# Antibody substitutions against an HNH endonuclease

The target, an HNH endonuclease from Hyphomicrobiales: MPGTFRPKGAPSRKEQNREADDRRGSASKRGYNHRWSKARDTHLRRSPICIGCEAIGRTQAATVVDHVDPHHGDSAKFWDTSMWQSCCKWHHDSVKQQLEAMYAAGRIPLSELWLNSETAQRIATGLLG

The starting antibody Fv, numbered sequentially along each chain: VH: QVQLQESGPGLVKPSETLSLTCTVSGFGGIRIRYHWVRQAPGKGLEWLGVINIYGNTKYNTPFTSRLTISVDTSKNQFSLKLSSVTAADTAVYYCARSYNGVFEHWGQGTLVTVSS VL: EIVLTQSPDFQSVTPKEKVTITCRASQSVYYLLHWYQQKPDQSPKLLIKHAAQLQSGIPSRFSGSGSGTDFTLTINSLEAEDAATYYCQQVLQDPQTFGQGTKLEIK

A model of the two together, with the target as the first chain:
Amino acid sequence: MPGTFRPKGAPSRKEQNREADDRRGSASKRGYNHRWSKARDTHLRRSPICIGCEAIGRTQAATVVDHVDPHHGDSAKFWDTSMWQSCCKWHHDSVKQQLEAMYAAGRIPLSELWLNSETAQRIATGLLG
Amino acid sequence: QVQLQESGPGLVKPSETLSLTCTVSGFGGIRIRYHWVRQAPGKGLEWLGVINIYGNTKYNTPFTSRLTISVDTSKNQFSLKLSSVTAADTAVYYCARSYNGVFEHWGQGTLVTVSS
Amino acid sequence: EIVLTQSPDFQSVTPKEKVTITCRASQSVYYLLHWYQQKPDQSPKLLIKHAAQLQSGIPSRFSGSGSGTDFTLTINSLEAEDAATYYCQQVLQDPQTFGQGTKLEIK
């Protein structure tokens, strides 16, 4: 069974009926992926600008919804929309990865995992610079 | 309510520096950005550049050698200096405030004429 | 630089008519396009944000549509107070740019 978040209140019809365990897991996973895709697109429309670029004085479209708090399979963390941040691929791959490494090493608090934090700004301007 | 007001000399001589100040009713947080936009008489809107409360700036390419935008959060002001002006810099200058890329609040504008 | 081209440059219109103004971007700006109204001697006023979201306090006769490269501002049943110049703006990337403007006058 998946250790990932499962949708609430989703009655399913007879299709659930025709499976092995893998098929039931697959149907649940397809519903879960659809919910994530819809929620991600909603967040990007509501917050369409990379917040990291914005903080350093630039305008760049966001294409990624990043989980500020690394969820590591924790469904409650995954779906906590207050901890979602819109960013461009460069901030996600270049800045957020460094922030997460520093966080895992105990060098910065969780609050600095935001891409508009002071630490994030210093990393970004240093890399661009 | 958010308010912005431009101030500064309305007449500047060629080759001198145009200097303007925008007084804001209060600076917002890090996601709020502050812009200068100008409009030559009878022409369209031209974005000059932007600053945030930490002083991070970006300038439109033609102005990178002449333009300085700065912020003084203790005075609720951000400013523009445009050096080596010519008649082509005659325009109404607006300051504006944005969030999520949206310029919801604008100053009333101030005309600056570059003339001998 | 992303160039925004508006059409028409100028239009003389009769009250109560439907007016359509277009904005074409030189490359895709997704939904990151805004519309402004500017009356003589006034600063620009935001009408539509993110292509289609009506700004609070703006009459419902204004609407926006489009995505990517082609955008439309529509005024259903034009009123005399709508005589102004209209601008689109892209905020996908720096430098941020505006269309050249569309001036509407009342016949």
């Amino acid at each position: 069974m998946p250790g990932t978040f499962r949708p609430k209140g989703a009655p399913s019809r007879k299709e659930q009926n025709r499976e092995a365990d893998d098929r039931r897991g697959s149907a649940s996973k397809r519903g879960y992926n659809h919910r994530w895709s819809k929620a991600r697109d909603t967040h990007l429309r509501r917050s369409p600008i990379c917040i990291g670029c914005e903080a350093i004085g630039r305008t760049q479209a966001a294409t990624v919804v990043d989980h500020v708090d690394p969820h590591h399979g924790d469904s409650a963390k995954f779906w906590d929309t207050s901890m979602w941040q819109s960013c461009c691929k460069w901030h996600h791959d270049s800045v957020k990865q460094q922030l997460e490494a520093m966080y895992a090493a105990g060098r910065i608090p969780l609050s600095e995992l935001w891409l508009n934090s002071e630490t994030a700004q210093r990393i970004a301007t240093g890399l661009l610079g | 309510q958010v308010q912005l007001q431009e101030s500064g000399p309305g007449l500047v001589k060629p080759s001198e520096t145009l200097s303007l100040t925008c007084t804001v009713s209060g600076f917002g947080g890090i996601r709020i950005r502050y812009h200068w936009v100008r409009q030559a008489p009878g022409k369209g809107l031209e974005w000059l550049g932007v600053i945030n409360i930490y002083g991070n700036t970006k300038y439109n390419t033609p102005f990178t050698s002449r333009l300085t935008i700065s912020v003084d959060t203790s005075k609720n002001q951000f400013s523009l200096k445009l050096s080596s002006v010519t008649a082509a810099d005659t325009a109404v200058y607006y300051c504006a405030r944005s969030y999520n890329g949206v310029f919801e609040h604008w100053g009333q504008g101030t005309l600056v004429t570059v003339s001998s | 630089e992303i160039v925004l081209t508006q059409s028409p440059d100028f239009q003389s219109v009769t009250p109560k008519e439907k007016v359509t103004i277009t904005c074409r971007a030189s490359q895709s700006v997704y939904y990151l396009l805004h519309w402004y109204q500017q009356k003589p001697d006034q600063s620009p006023k935001l009408l539509i944000k993110h292509a289609a979201q009506l700004q609070s306090g703006i009459p419902s006769r204004f609407s926006g549509s489009g995505s990517g490269t082609d955008f439309t501002l529509t005024i259903n049943s034009l009123e005399a107070e709508d005589a102004a110049t209209y601008y689109c703006q892209q905020v996908l990337q720096d430098p941020q740019t505006f269309g050249q403007g569309t001036k509407l006058e009342i016949k």

Nothing here was measured; all structures and binding outcomes are computed predictions.

## The contacts along target residues 51 to 61

What is the predicted effect on binding of heavy-chain R31Y/N56V with light-chain Q96L?

Result: Negative, so the starting design stays. In it, heavy-chain Arg31 in CDR-H1 lies against target Ile51 and forms a salt bridge with Glu54. Heavy-chain Asn56 in CDR-H2 hydrogen-bonds to the backbone of target Ala55, and light-chain Gln96 in CDR-L3 bonds to target Thr59. The mutant cannot be placed reliably on the target. Removing the charge and the amides together is a plausible cause.

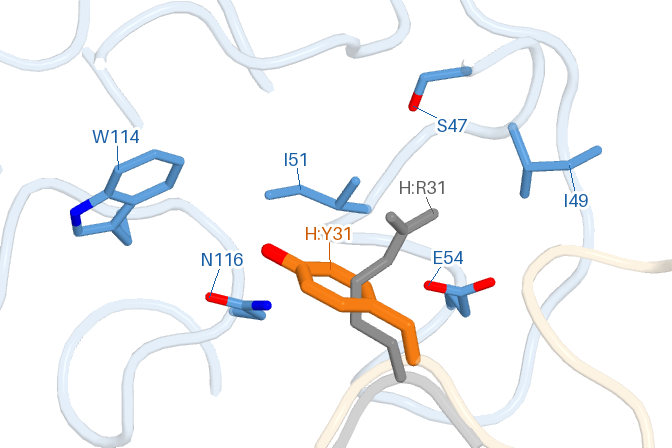
Heavy-chain R31Y is overlaid on the earlier pose, with the old side chain gray, the new one orange, and target residues including Ile51 and Glu54 blue. Dashes in these pictures mark polar contacts in a single prediction; a bond that most other predictions lack is treated as absent in the text.

After light-chain L92H, does predicted binding go down?

Result: No, it rises sharply, and this becomes the best design so far. Leucine and histidine at this CDR-L3 position both rest against target Ala61 and bond to it backbone to backbone. The gain belongs to this substitution alone, but the unchanged contacts do not explain it.

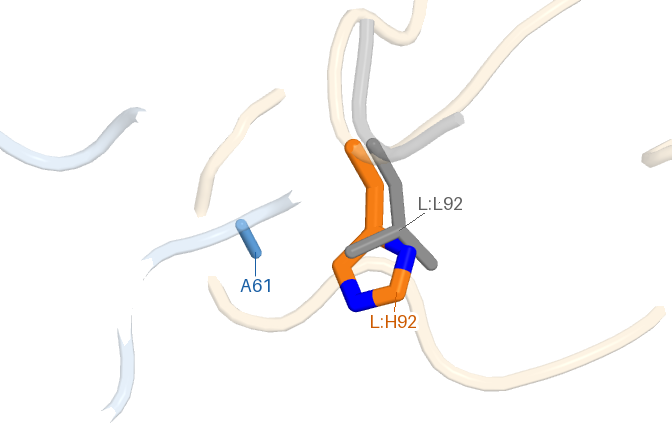
Light-chain L92H is shown beside target Ala61.

Does heavy-chain T57S with light-chain H92T enhance predicted affinity over the best design so far?

Result: Yes, it is enhanced, and both substitutions are carried forward. Heavy-chain residue 57 in CDR-H2 only grazes target Gly57, as either threonine or serine. Light-chain Thr92 keeps the backbone bond to target Ala61 but gives up the packing, while light-chain Tyr30 in CDR-L1 now settles against that alanine. The smaller side chain may let the loops fit differently, though neither substitution is tested alone.

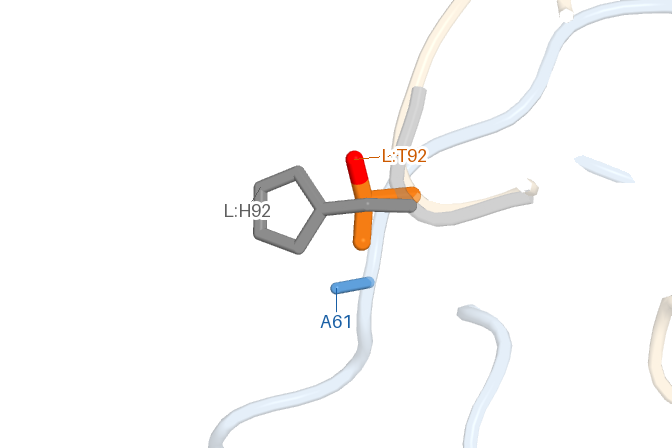
Light-chain H92T is shown with target Ala61.

Does heavy-chain I30Y/R33Y/N56Q bring about stronger predicted binding than the best design so far?

Result: No, it weakens greatly, and the mutant is dropped. In CDR-H1, Tyr30 loses the contact that isoleucine makes with target Asn116. Tyr33 bonds to the target backbone at Glu54 and Arg58 but lacks arginine's bond to Thr59. In CDR-H2, Gln56 still holds target Ala55 and Ile56 but misses Gln121.

The changes spread: heavy-chain Arg31 leaves target Ile51 and the Glu54 salt bridge for Arg46 and Ser47, and heavy-chain Asn52 releases the backbone of target Ala55. The substitutions seem to disturb a whole polar network.

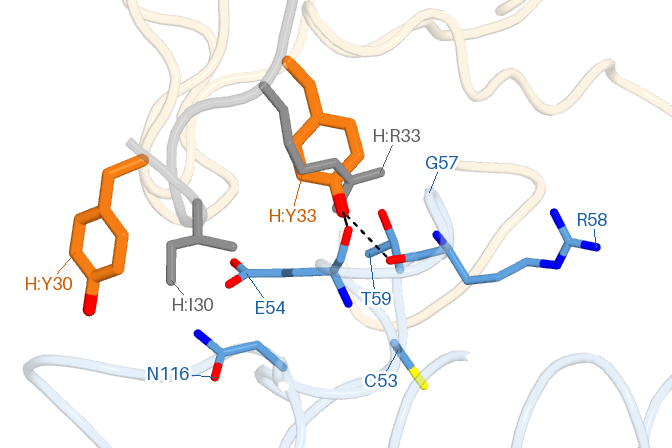
Heavy-chain I30Y/R33Y is shown with target Glu54, Gly57, Arg58, Thr59 and Asn116.

## The loops around target Pro48 and Ala61

Is light-chain Y31L/T92L predicted to outperform the best design so far at binding?

Result: No, it underperforms by a wide margin and is set aside. Light-chain Tyr31 in CDR-L1 lies across target Arg45 and Pro48 and bonds to the backbone of Leu44 and Arg45, near the end of a helix. Light-chain Thr92 bonds through its backbone to target Ala61. The mutant has no dependable bound structure. Leucine has already fared worse than histidine at position 92, so the drop cannot simply be assigned to losing the tyrosine.

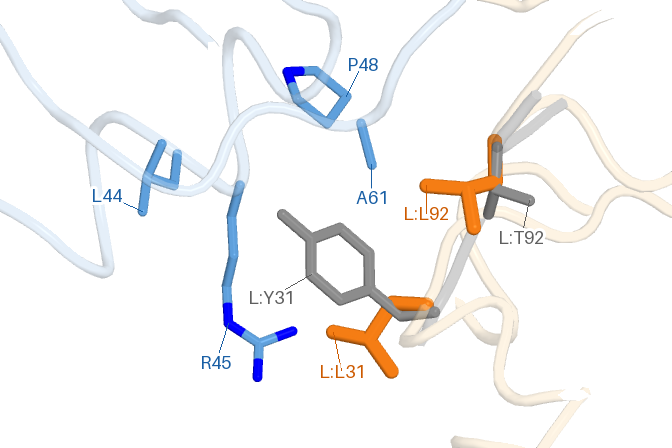
Light-chain Y31L/T92L is overlaid on the earlier pose near target Leu44, Arg45, Pro48 and Ala61.

What is the predicted consequence of heavy-chain N100W with light-chain V91W/T92Y?

Result: Greatly reduced binding, so none of these is kept. Heavy-chain Asn100 in CDR-H3 bonds to the backbone of target Arg46 and rests on Pro48. Light-chain Val91 just brushes target Ile49 and Thr59, while its neighbour Thr92 bonds to target Ala61. Three large aromatic side chains may overcrowd this area, but the mutant's placement is too uncertain to show it.

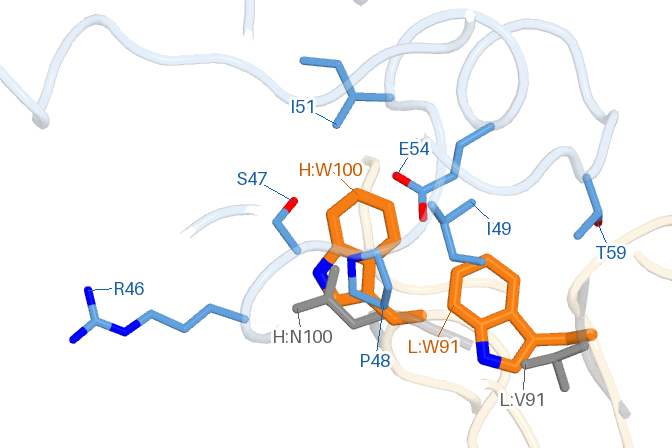
Heavy-chain N100W and light-chain V91W are overlaid on the earlier pose near target Arg46, Pro48, Ile49 and Thr59.

## CDR-H2 and the light chain along target residues 54 to 61

How is heavy-chain N56I with light-chain D94N expected to affect binding?

Result: Negatively, and the best design so far stands. Heavy-chain Ile56 still touches target Ile56 but has no amide for the bonds to target Ala55 and Gln121. In CDR-L3, Asp94 packs against target Thr59 and bonds to its side chain and backbone. Asn94 keeps only the side-chain bond there and reaches the backbone of target Gly57 instead.

Heavy-chain Asn52 and light-chain Thr92 also lose their bonds to the target backbone. Heavy-chain Lys58 moves from the like-charged target Arg58 onto Gly57, apparently too little to compensate.

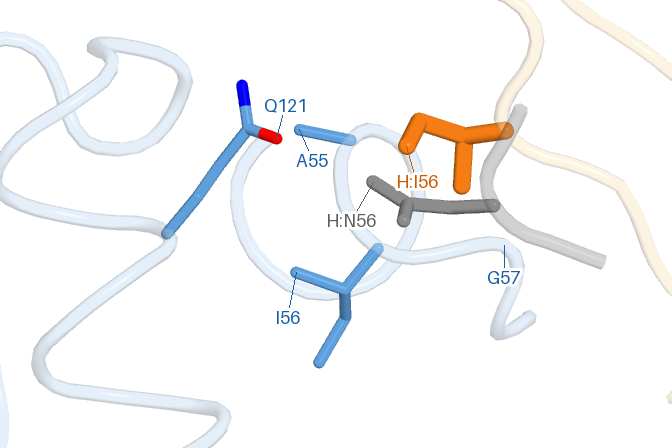
Heavy-chain N56I is shown with target Ala55, Ile56, Gly57 and Gln121.

After heavy-chain N52I with light-chain D94Y, does modelled binding fall?

Result: Yes, steeply, and the mutant is discarded. Isoleucine cannot replace the side-chain bond from CDR-H2 Asn52 to the backbone of target Ala55, and tyrosine is much bulkier than the light-chain aspartate that grips target Thr59. No reliable complex emerges. One or both sites probably need a short polar side chain.

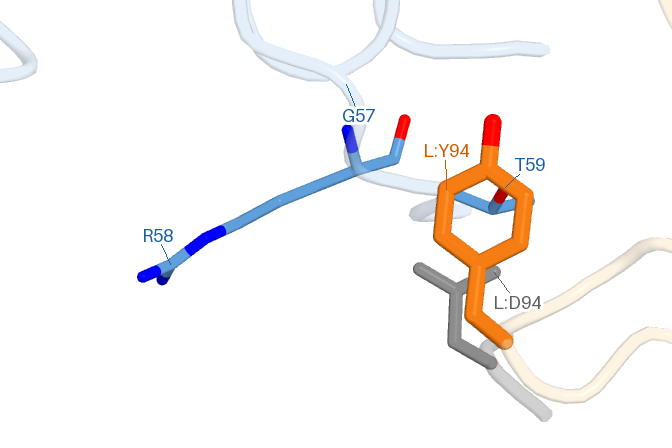
Light-chain D94Y is overlaid on the earlier pose beside target Gly57, Arg58 and Thr59.

Does heavy-chain K58N with light-chain Y30S/T92H show higher predicted affinity than the best design so far?

Result: Yes, higher, and all three substitutions are carried forward. Heavy-chain Asn58 removes a positive CDR-H2 charge from beside target Arg58. Light-chain Ser30 gives up the tyrosine's contact with target Ala61, but His92 packs there again and keeps the backbone bond.

Heavy-chain Asn52 gains a bond to the backbone of target Glu54, and light-chain Asp94 pairs backbone to backbone with target Thr59, while heavy-chain Ile30 leaves target Asn116. Less repulsion and a closer fit may both contribute, but their shares cannot be separated.

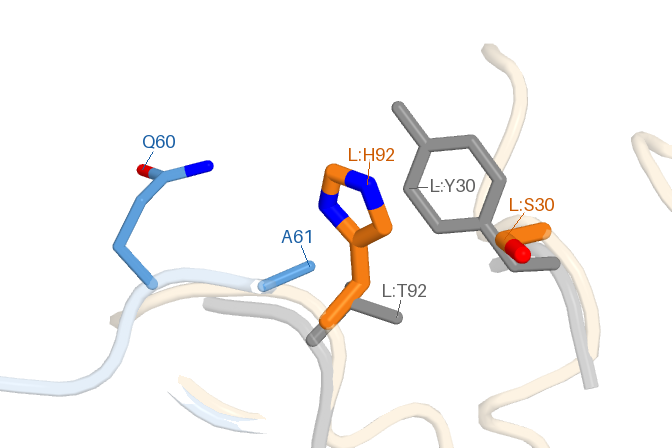
Light-chain Y30S/T92H is shown with target Gln60 and Ala61.

## The target's Pro48 and Thr59 loops and the helix between them

Does light-chain Y31L/H92L/D94Y strengthen computed binding relative to the best design so far?

Result: No, it becomes far weaker, and the mutant is not retained. The substitutions replace the tyrosine bonded to target Leu44 and Arg45, the histidine against target Ala61 and the aspartate holding target Thr59. The new contacts are unknown because the mutant finds no convincing position. Each incoming residue also appears in an earlier mutant that fares poorly, again alongside another change.

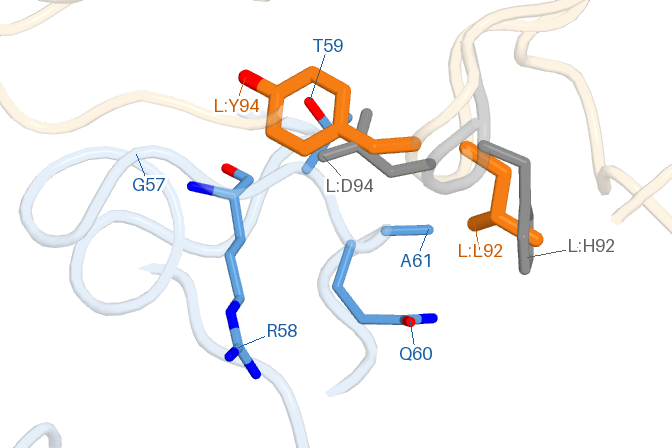
Light-chain H92L/D94Y is overlaid on the earlier pose along target Gly57 to Ala61.

Is heavy-chain N100E with light-chain Y31I expected to bind better than the best design so far?

Result: No, they perform alike, and neither substitution is adopted. Heavy-chain Glu100 trades the bond to the backbone of target Arg46 for one to Ser47 and stays on Pro48, but brings its negative charge near target Glu54. Light-chain Ile31 loses the tyrosine's bonds and only skims target Arg45. Either gains offset losses, or the tyrosine matters less than its contacts suggest.

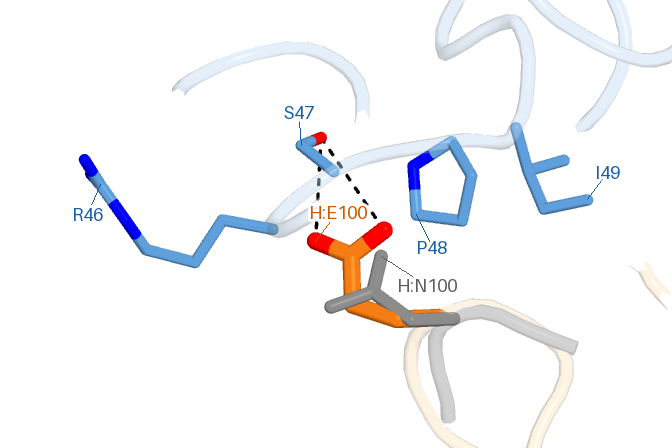
Heavy-chain N100E is shown with target Arg46, Ser47, Pro48 and Ile49.

How can the predicted effect of heavy-chain N52F/N58W be summarised?

Result: Much reduced binding, so both asparagines stay. Heavy-chain Phe52 leans on target Ala55 in place of bonding to the backbone of Glu54 and Ala55. Heavy-chain Trp58 presses on target Arg58, which the asparagine scarcely reaches. Meanwhile, heavy-chain Arg33 exchanges its bonds to target Arg58 and Thr59 for one to the Glu54 backbone, and heavy-chain Tyr54 leaves target Gln121. Aromatic packing appears a poor substitute for these hydrogen bonds.

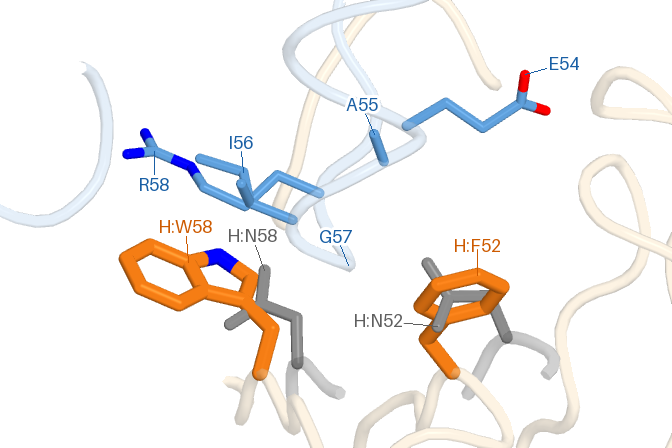
Heavy-chain N52F/N58W is shown along target Glu54 to Arg58.

What is the modelled effect on binding of heavy-chain N52W with light-chain Q93D/D94L, in brief?

Result: Strongly negative, and nothing is carried forward. Heavy-chain Asn52 and light-chain Asp94, which bond to target Glu54, Ala55 and Thr59 between them, again give way to hydrophobic residues. Light-chain Gln93 has only marginal contact with target Thr59 and Gln60. With no trustworthy structure for the mutant, the lost polar groups are the likelier cause, though an effect of light-chain Asp93 cannot be excluded.

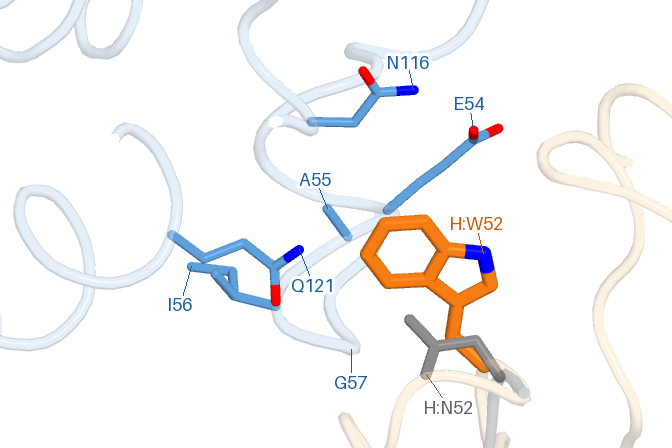
Heavy-chain N52W is overlaid on the earlier pose near target Glu54, Ala55, Ile56 and Gly57.

## CDR-H3 and CDR-L2 beside target Pro48

After heavy-chain N100L, does predicted binding decline?

Result: No, it stays about level, and the asparagine is kept. Leucine loses the bond to the backbone of target Arg46 and sits only loosely by Pro48. Heavy-chain Arg31 gains a bond to the backbone of target Ile49 and packing against Glu54, which may compensate.

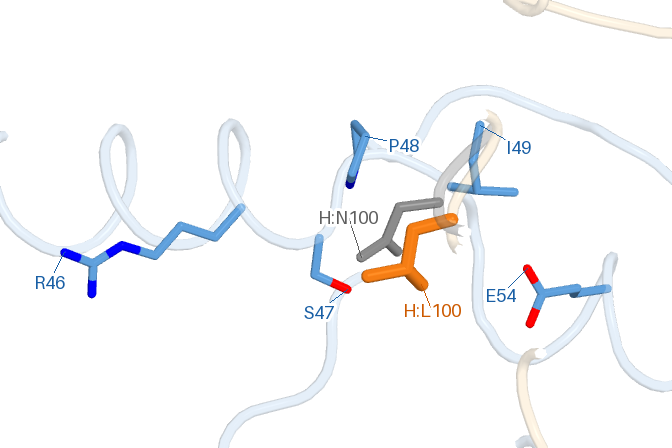
Heavy-chain N100L is shown with target Arg46, Ser47, Pro48, Ile49 and Glu54.

Does light-chain H50L enhance predicted affinity over the best design so far?

Result: No, it is comparable, and the histidine stays. Both side chains at this CDR-L2 position make only glancing contact with target Arg45 and Pro48, so there is probably little to gain or lose.

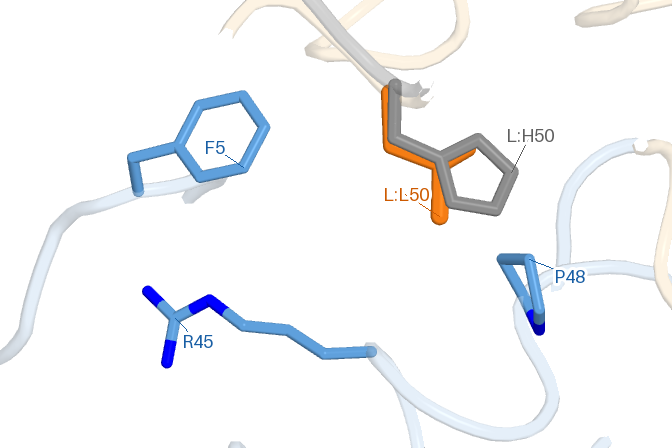
Light-chain H50L is shown with target Phe5, Arg45 and Pro48.

## The whole interface

The best design overall carries heavy-chain T57S/K58N and light-chain Y30S/L92H, and is predicted to bind far better than the start.

Its sequence: VH: QVQLQESGPGLVKPSETLSLTCTVSGFGGIRIRYHWVRQAPGKGLEWLGVINIYGNSNYNTPFTSRLTISVDTSKNQFSLKLSSVTAADTAVYYCARSYNGVFEHWGQGTLVTVSS VL: EIVLTQSPDFQSVTPKEKVTITCRASQSVSYLLHWYQQKPDQSPKLLIKHAAQLQSGIPSRFSGSGSGTDFTLTINSLEAEDAATYYCQQVHQDPQTFGQGTKLEIK

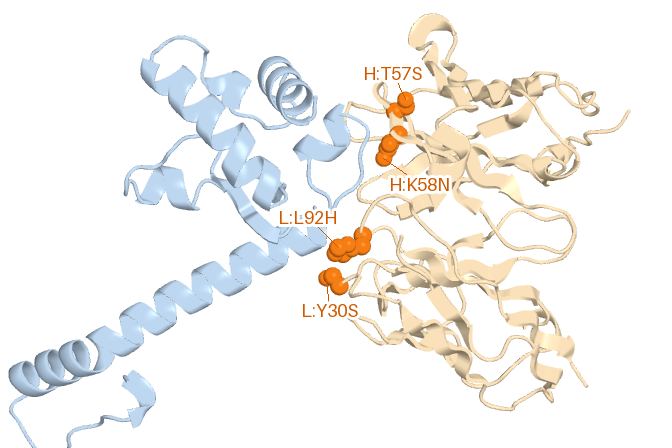
The final complex is shown with the target pale blue, the binder pale orange, and side chains that differ from the start as orange spheres.

The predictions favor a binder that hydrogen-bonds to the target's exposed backbone from Glu54 to Ala61. On the heavy chain, that means short amides at Asn52 and Asn56 for the target helix around Ala55, and Arg33 to reach target Arg58 and Thr59. Heavy-chain Arg31 supplies a positive partner for target Glu54, while a small neutral residue at heavy-chain 58 appears to suit target Arg58.

On the light chain, they favor Asp94 and Gln96 against target Thr59, and a modestly sized polar residue at 92 beside target Ala61. Histidine over leucine there is the only gain traced to a single substitution. Light-chain Tyr31 and Leu32 cover target Pro48, where the interface seems more forgiving: leucine is tolerated at heavy-chain 100 or light-chain 50, as is light-chain Ile31 paired with heavy-chain Glu100.

The predictions disfavor leucine at light-chain 92, several new aromatic side chains at once, and hydrophobic replacements at heavy-chain 52 and 56 or light-chain 94, although the last two warnings rest on combined substitutions.